Stepwise replacements in a minibinder against Filamin-A

Target, Filamin-A from Entomobryomorpha (possibly a single domain): MIFATGRALREGTARGQNNFKLFVENPADELDVCLHLDVGIEGPGKSQLTTQNFGNGTISVNYRVAKEGPYIINVTYQGKHVAGSPFHIKVR

Starting minibinder, 72 residues: MIFTVESNTGRTRLSPSRYVDAYREFERNGGSREALIEILRRNLSEASARSLVELFIMVFARERAKAAAAAQ

Modelled complex:
Amino acid sequence: MIFATGRALREGTARGQNNFKLFVENPADELDVCLHLDVGIEGPGKSQLTTQNFGNGTISVNYRVAKEGPYIINVTYQGKHVAGSPFHIKVR
Amino acid sequence: MIFTVESNTGRTRLSPSRYVDAYREFERNGGSREALIEILRRNLSEASARSLVELFIMVFARERAKAAAAAQ
């Protein structure tokens, strides 16, 4: 089970750092999650995605986007959306 | 471990599993870690390519350990 949380799943800032977290409920799944996690962002401007984990069951996800507007973030594990995905983001 | 991707097309996707088949084929053919990192750098930063190779090494070490245990 993977949970996504953070304000950045609802709103973000153009040309800023926007971060949310994924929690891997069972730590034994962490390698499989790292391998089979799929994170996508779509919207009016170019974007950068970064994930980072430290082996503690938390994955930090950062996105940077060049333009204001509506974006969609998709987070899937093994092809299935995590709860709340797809996330509709308002970037200012 | 850190994995970064970017795109100029309005759509960016981070998907480590896309590279599993390339890694397995490269490993079977006896390639070096640095050569694989260089291939992955065509689309990834050096840090991301190294993280990805480390991930695959850990995953496949675990798979070998499972296979050995099942054979007992």

The site spans a helical patch around target Leu31, Cys34 and Leu35, and two target strands, Leu37 to Glu42 and Ser47 to Asn53. The binder's first strand pairs with the latter and its second with the former, while its first and third helices rest on the patch. All structures and outcomes here are computed, and no binding has been measured. Each step modifies the template, meaning the best design so far, and every replacement is in the binder.

Step 1. The predicted binding outcome for Phe3→Val, compared with the starting template, is a loss. Phe3, in the first strand, shares a backbone hydrogen bond with target Thr51. Valine could make the same bond, yet the model cannot place this variant reliably, so the contacts leave the loss unexplained.

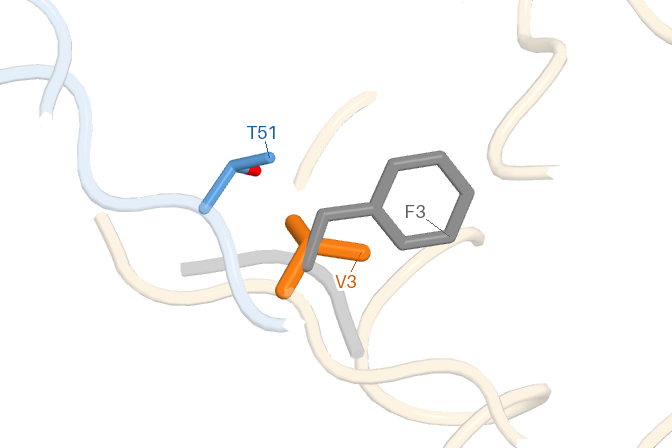
Phe3→Val beside target Thr51, with the old side chain gray, the new one orange and target residues blue. Here and below, any dashes link polar atoms that lie close in one sampled model; the discussion ignores those that don't recur across predictions.

Step 2. With Phe3→Glu in place, the binder is predicted to underperform the template by a wide margin. No dependable complex emerges. Glutamate adds a charge and is less inclined to form a strand, which may undermine the pairing with target Thr51.

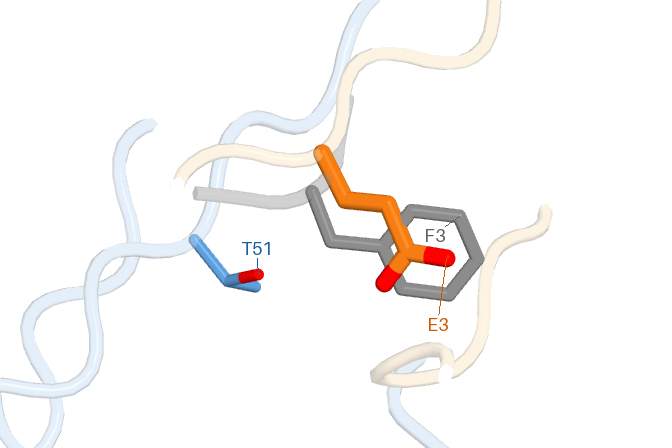
Phe3→Glu beside target Thr51.

Step 3. The model says Phe3→Trp weakens the interface. Tryptophan keeps an aromatic ring opposite target Thr51, but the binder's placement is again uncertain. Aromatic character alone does not appear to be enough here.

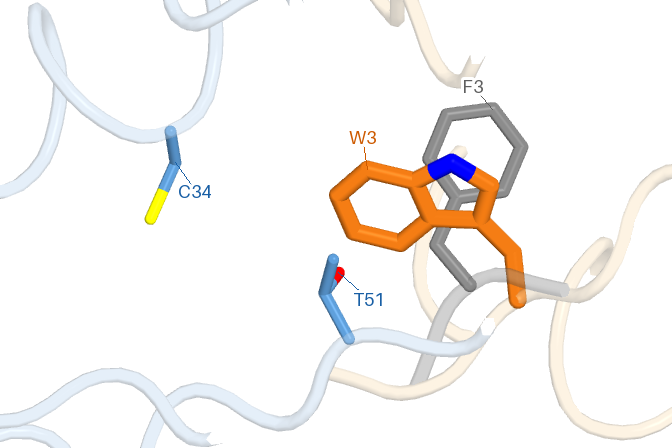
Phe3→Trp with target Cys34 and Thr51.

Step 4. Arg11→Tyr with Arg13→Trp, within the second strand, is predicted to strongly disfavor binding. In the template, Arg11 lies against target Glu42 and Arg13 forms a salt bridge with target Asp38. The variant has no clear binding mode. Bulky, neutral rings probably suit this acidic stretch poorly, though neither replacement is tested alone.

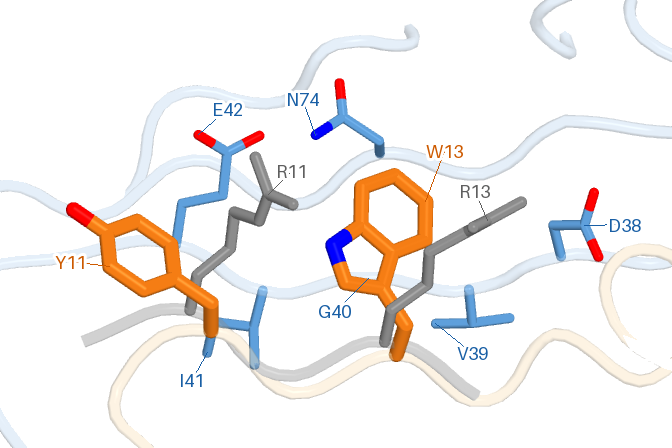
Arg11→Tyr and Arg13→Trp with target Asp38 through Glu42 and Asn74.

Step 5. For Leu55→Phe, the computed outcome against the template is a gain. In the third helix, Leu55 touches target Leu31, Cys34 and Leu35, whereas the new ring settles on Cys34, whose sulfur is a good partner for an aromatic group. Elsewhere, binder Arg11 gains a salt bridge to target Glu42, and binder Ser15 and Ser17 engage target Asp38. Binder Arg13 loses its bridge to that aspartate, and binder Met58 leaves target Leu31. The benefit may therefore come partly from a reseating of the binder. Phe55 is carried forward.

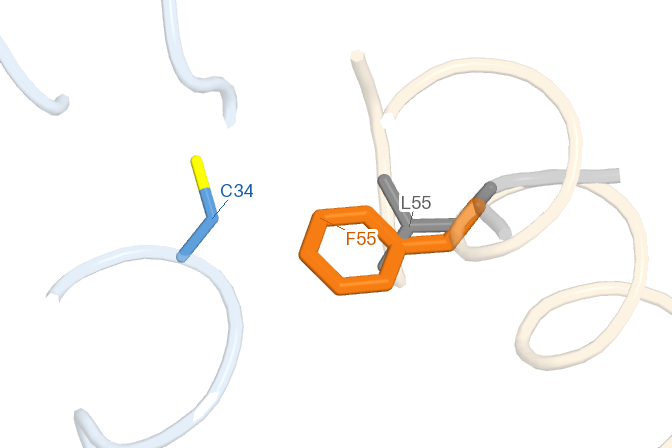
Leu55→Phe at target Cys34, with the old binder laid onto the new pose.

Step 6. Carrying Gly10→Asp, the binder is expected to underperform the template. Both residues, in the loop between the strands, make a backbone hydrogen bond with target Gly43. Binder Arg13 regains its salt bridge and the third helix recovers some packing, but binder Ser15 and Ser17 lose contacts with target Asp38. The loop may need glycine's backbone freedom.

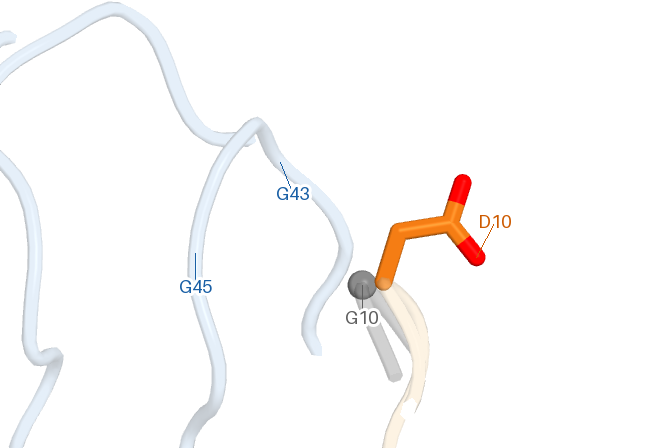
Gly10→Asp near target Gly43 and Gly45.

Step 7. According to the model, Thr12→Asn with Phe56→Met greatly weakens the interface. Thr12, in the second strand, hydrogen-bonds to target Ile41 and Ser47 and touches target Leu49, tying into both target strands. Phe56, in the third helix, covers target Leu35. The variant cannot be positioned with confidence, and losing either the strand-friendly threonine or the ring could be responsible.

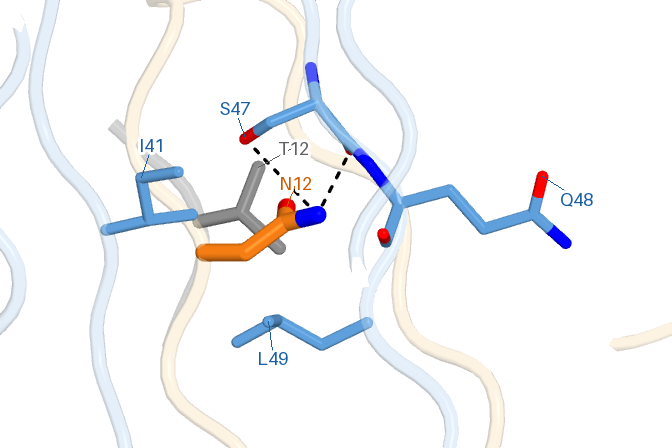
Thr12→Asn with target Ile41, Ser47, Gln48 and Leu49.

Step 8. Ser17→Thr with Arg62→Lys heavily disfavors binding in the prediction. Ser17, in the first helix, hydrogen-bonds to target Leu35 and Asp38 and leans on target His36. Arg62, in the third helix, reaches the backbone of target Gly55 in this template. Both changes look conservative, yet no trustworthy complex results. An added methyl may crowd position 17, or lysine may fail to reproduce arginine's hydrogen bonding.

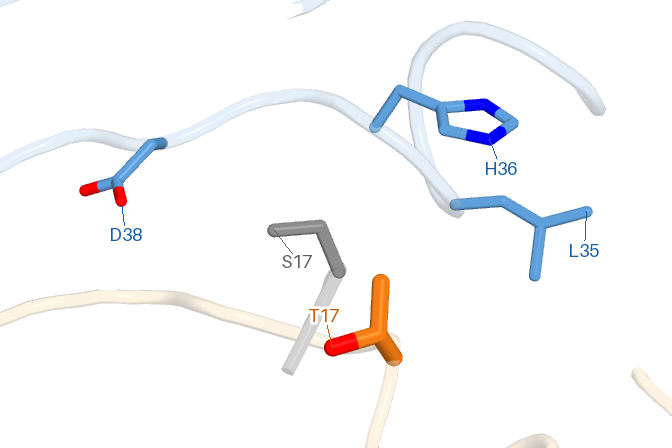
Ser17→Thr with target Leu35, His36 and Asp38.

Step 9. The modelled outcome for Ile2→Thr, relative to the template, is a gain. Ile2, in the first strand, rests on target Gln52, while threonine only grazes target Thr50, Thr51 and Gln52. Farther away, binder Arg62 picks up a salt bridge with target Glu30. The local contacts do not explain the gain, though a polar strand-forming residue may suit these polar neighbors. Thr2 joins the template.

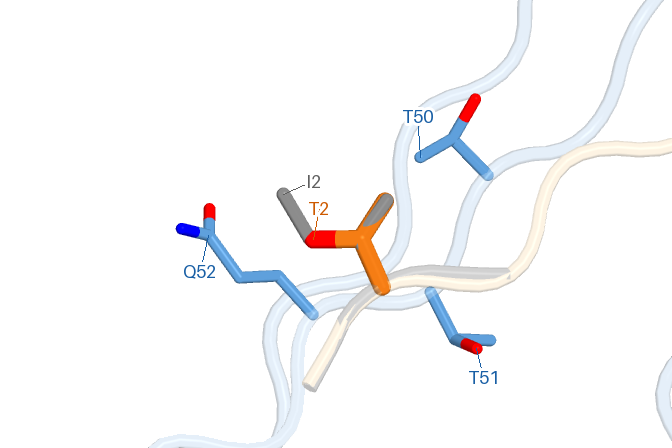
Ile2→Thr with target Thr50, Thr51 and Gln52.

Step 10. With Asn8→Asp and Glu63→Leu in place, the binder is predicted to outperform the template. Loop position 8 stays at the fringe of target Lys46, and position 63 in the third helix stays against target Leu31. Binder Val59 gains packing with target Leu31 and Leu35, and binder Met1 with target Leu31, while binder Arg62 releases target Glu30 and Gly55. Leucine plausibly suits this hydrophobic patch better than a carboxylate does, but the two effects cannot be separated. Both replacements are kept.

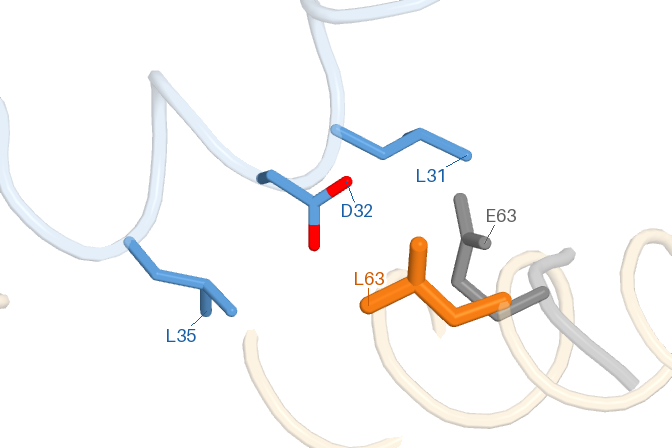
Glu63→Leu with target Leu31, Asp32 and Leu35.

Step 11. The model says Leu14→Ile sharply weakens the interface. At this second-strand position, both isomers make a backbone hydrogen bond to target Val39 and contact target Leu49, Thr50 and Thr51. Binder Asp8 gains a salt bridge to target Lys46, while binder Met1 and Val59 lose touch with target Leu31 and Cys34, respectively. These shifts hardly account for so large a loss. Branching closer to the backbone may fit less well.

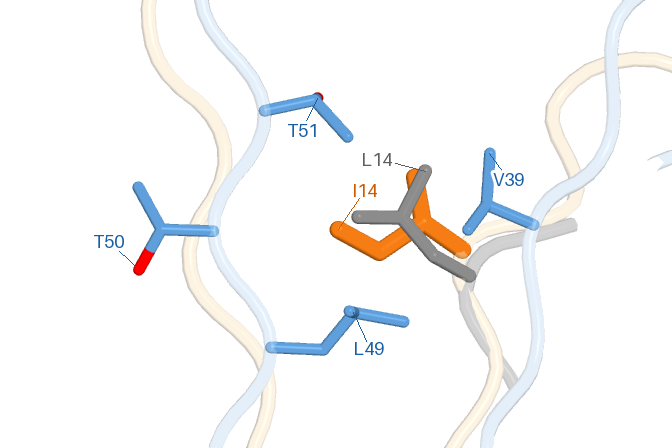
Leu14→Ile with target Val39, Leu49, Thr50 and Thr51.

Step 12. Thr9→Trp with Phe55→Asp is computed to strongly disfavor binding. Thr9, in the loop, only skims target Gly45 to Ser47, whereas Phe55 sits on target Cys34. The model finds no convincing arrangement for the variant. A charge facing the hydrophobic patch is a likely cause, although the tryptophan may contribute.

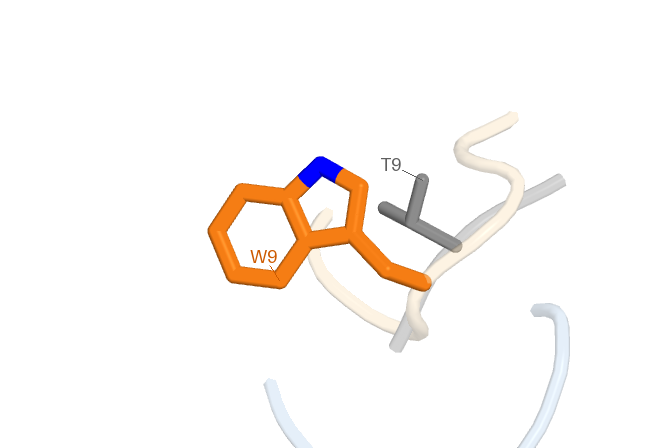
Thr9→Trp, with no target residue close enough to be drawn.

Step 13. The predicted outcome for Gly10→Phe with Val20→Phe, set against the template, is a large loss. Gly10 pairs with the backbone of target Gly43, and Val20, in the first helix, touches target Leu35. The variant's docking is too uncertain to read. Either ring could crowd its surroundings, and the result is consistent with the loop preferring glycine.

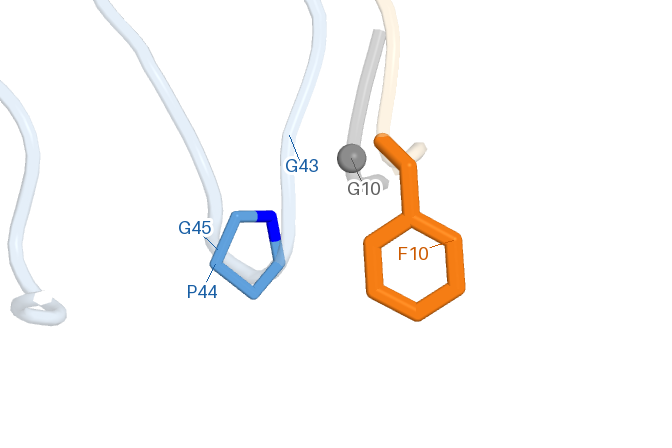
Gly10→Phe with target Gly43, Pro44 and Gly45.

Step 14. With Thr9→Ser and Leu14→Tyr, the binder is expected to fall far below the template. Position 9 remains peripheral. Tyr14 keeps the backbone bond to target Val39 and the contact with target Thr51, but its packing moves from target Leu49 and Thr50 to target Leu37 and Val39, and it hydrogen-bonds to the backbone of target Cys34. Binder Val59 loses target Cys34, and binder Ser17 loses a hydrogen bond to target Asp38. The longer side chain may win its contacts at its neighbors' expense.

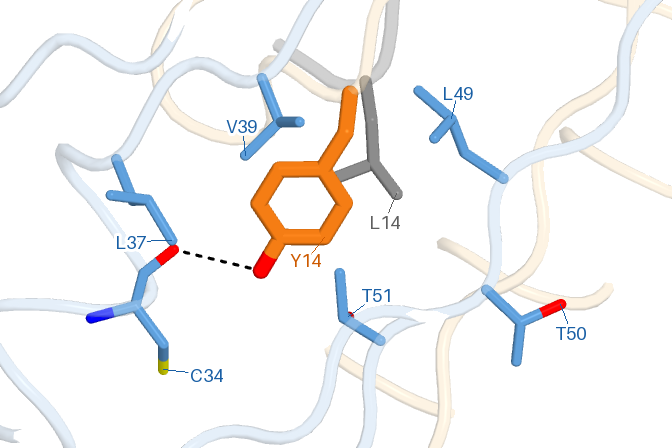
Leu14→Tyr with target Cys34, Leu37, Val39 and Leu49 through Thr51.

Step 15. The model says Leu14→Tyr with Ser17→Ala severely weakens the interface. Tyrosine makes the same contacts as in the previous step, and binder Val59 again leaves target Cys34. Ala17 holds on to target Leu35 and His36 but gives up serine's hydrogen bonds to target Asp38. Tyrosine is the common suspect in these two losses, although it is never isolated.

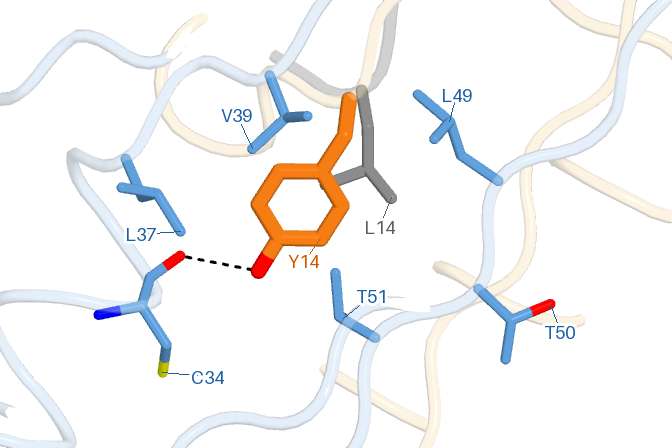
Leu14→Tyr among target Cys34, Leu37, Val39, Leu49, Thr50 and Thr51.

Step 16. Phe3→Val with Lys66→Arg is predicted to favor binding. Val3 preserves the backbone bond to target Thr51. In the third helix, Arg66 keeps lysine's hydrogen bond to the backbone of target Ala28 and adds a salt bridge with target Asp32, while binder Met1 slips off target Leu31. Valine alone is a loss in the starting design, so either the new bridge outweighs its cost or the altered template accommodates it. Both replacements are retained.

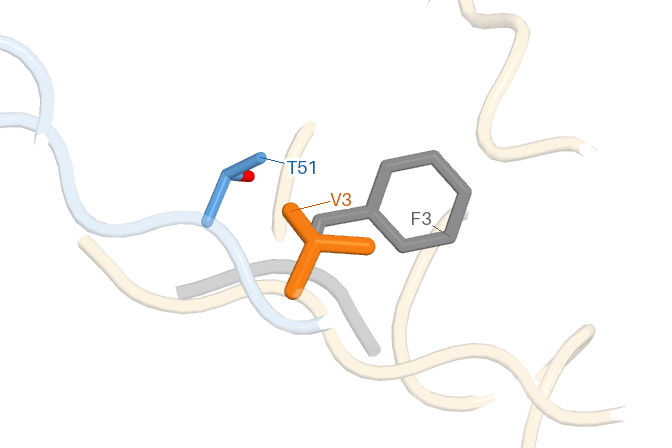
Phe3→Val next to target Thr51.

The best design comes from step 16 and is predicted to bind far better than the start. It carries Ile2→Thr, Phe3→Val, Asn8→Asp, Leu55→Phe, Glu63→Leu and Lys66→Arg.

Final sequence: MTVTVESDTGRTRLSPSRYVDAYREFERNGGSREALIEILRRNLSEASARSLVEFFIMVFARLRARAAAAAQ

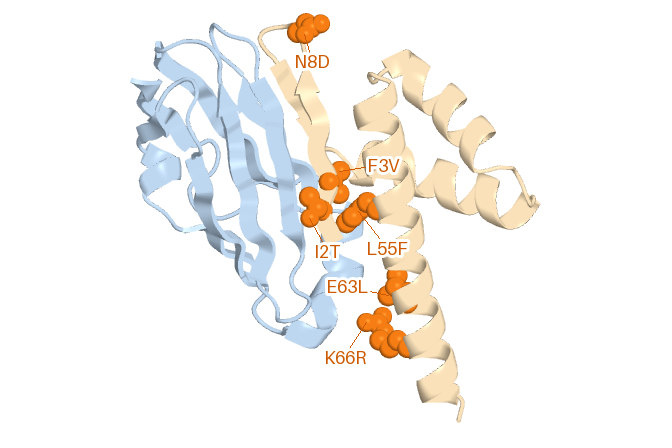
The final complex, with the target pale blue, the binder pale orange and side chains that differ from the start as orange spheres.

The predictions favor a binder that pairs its backbone with both target strands, through positions 1, 3, 5 and 7 on one side and 12 and 14 on the other. Along these strands they prefer a polar threonine at 2, glycine in the loop at 10, threonine at 12 and leucine at 14. The best design also keeps arginines at 11 and 13 along the target's acidic stretch, and a small hydroxyl at 17 for target Asp38. The choice at position 3 appears to depend on the rest of the design.

Over target Leu31, Cys34 and Leu35, the predictions favor a hydrophobic face, with phenylalanine at 55 supported by binder Phe56, Val59 and Leu63, and bordered by Arg66 reaching target Asp32. They disfavor glutamate or tryptophan at 3, aspartate at 10 and even isoleucine at 14. On the weaker evidence of paired replacements, they also argue against tyrosine at 14, a negative charge at 55, aromatic rings at 10, 11, 13 or 20, and disturbing the hydrogen bonds of binder Thr12 and Ser17.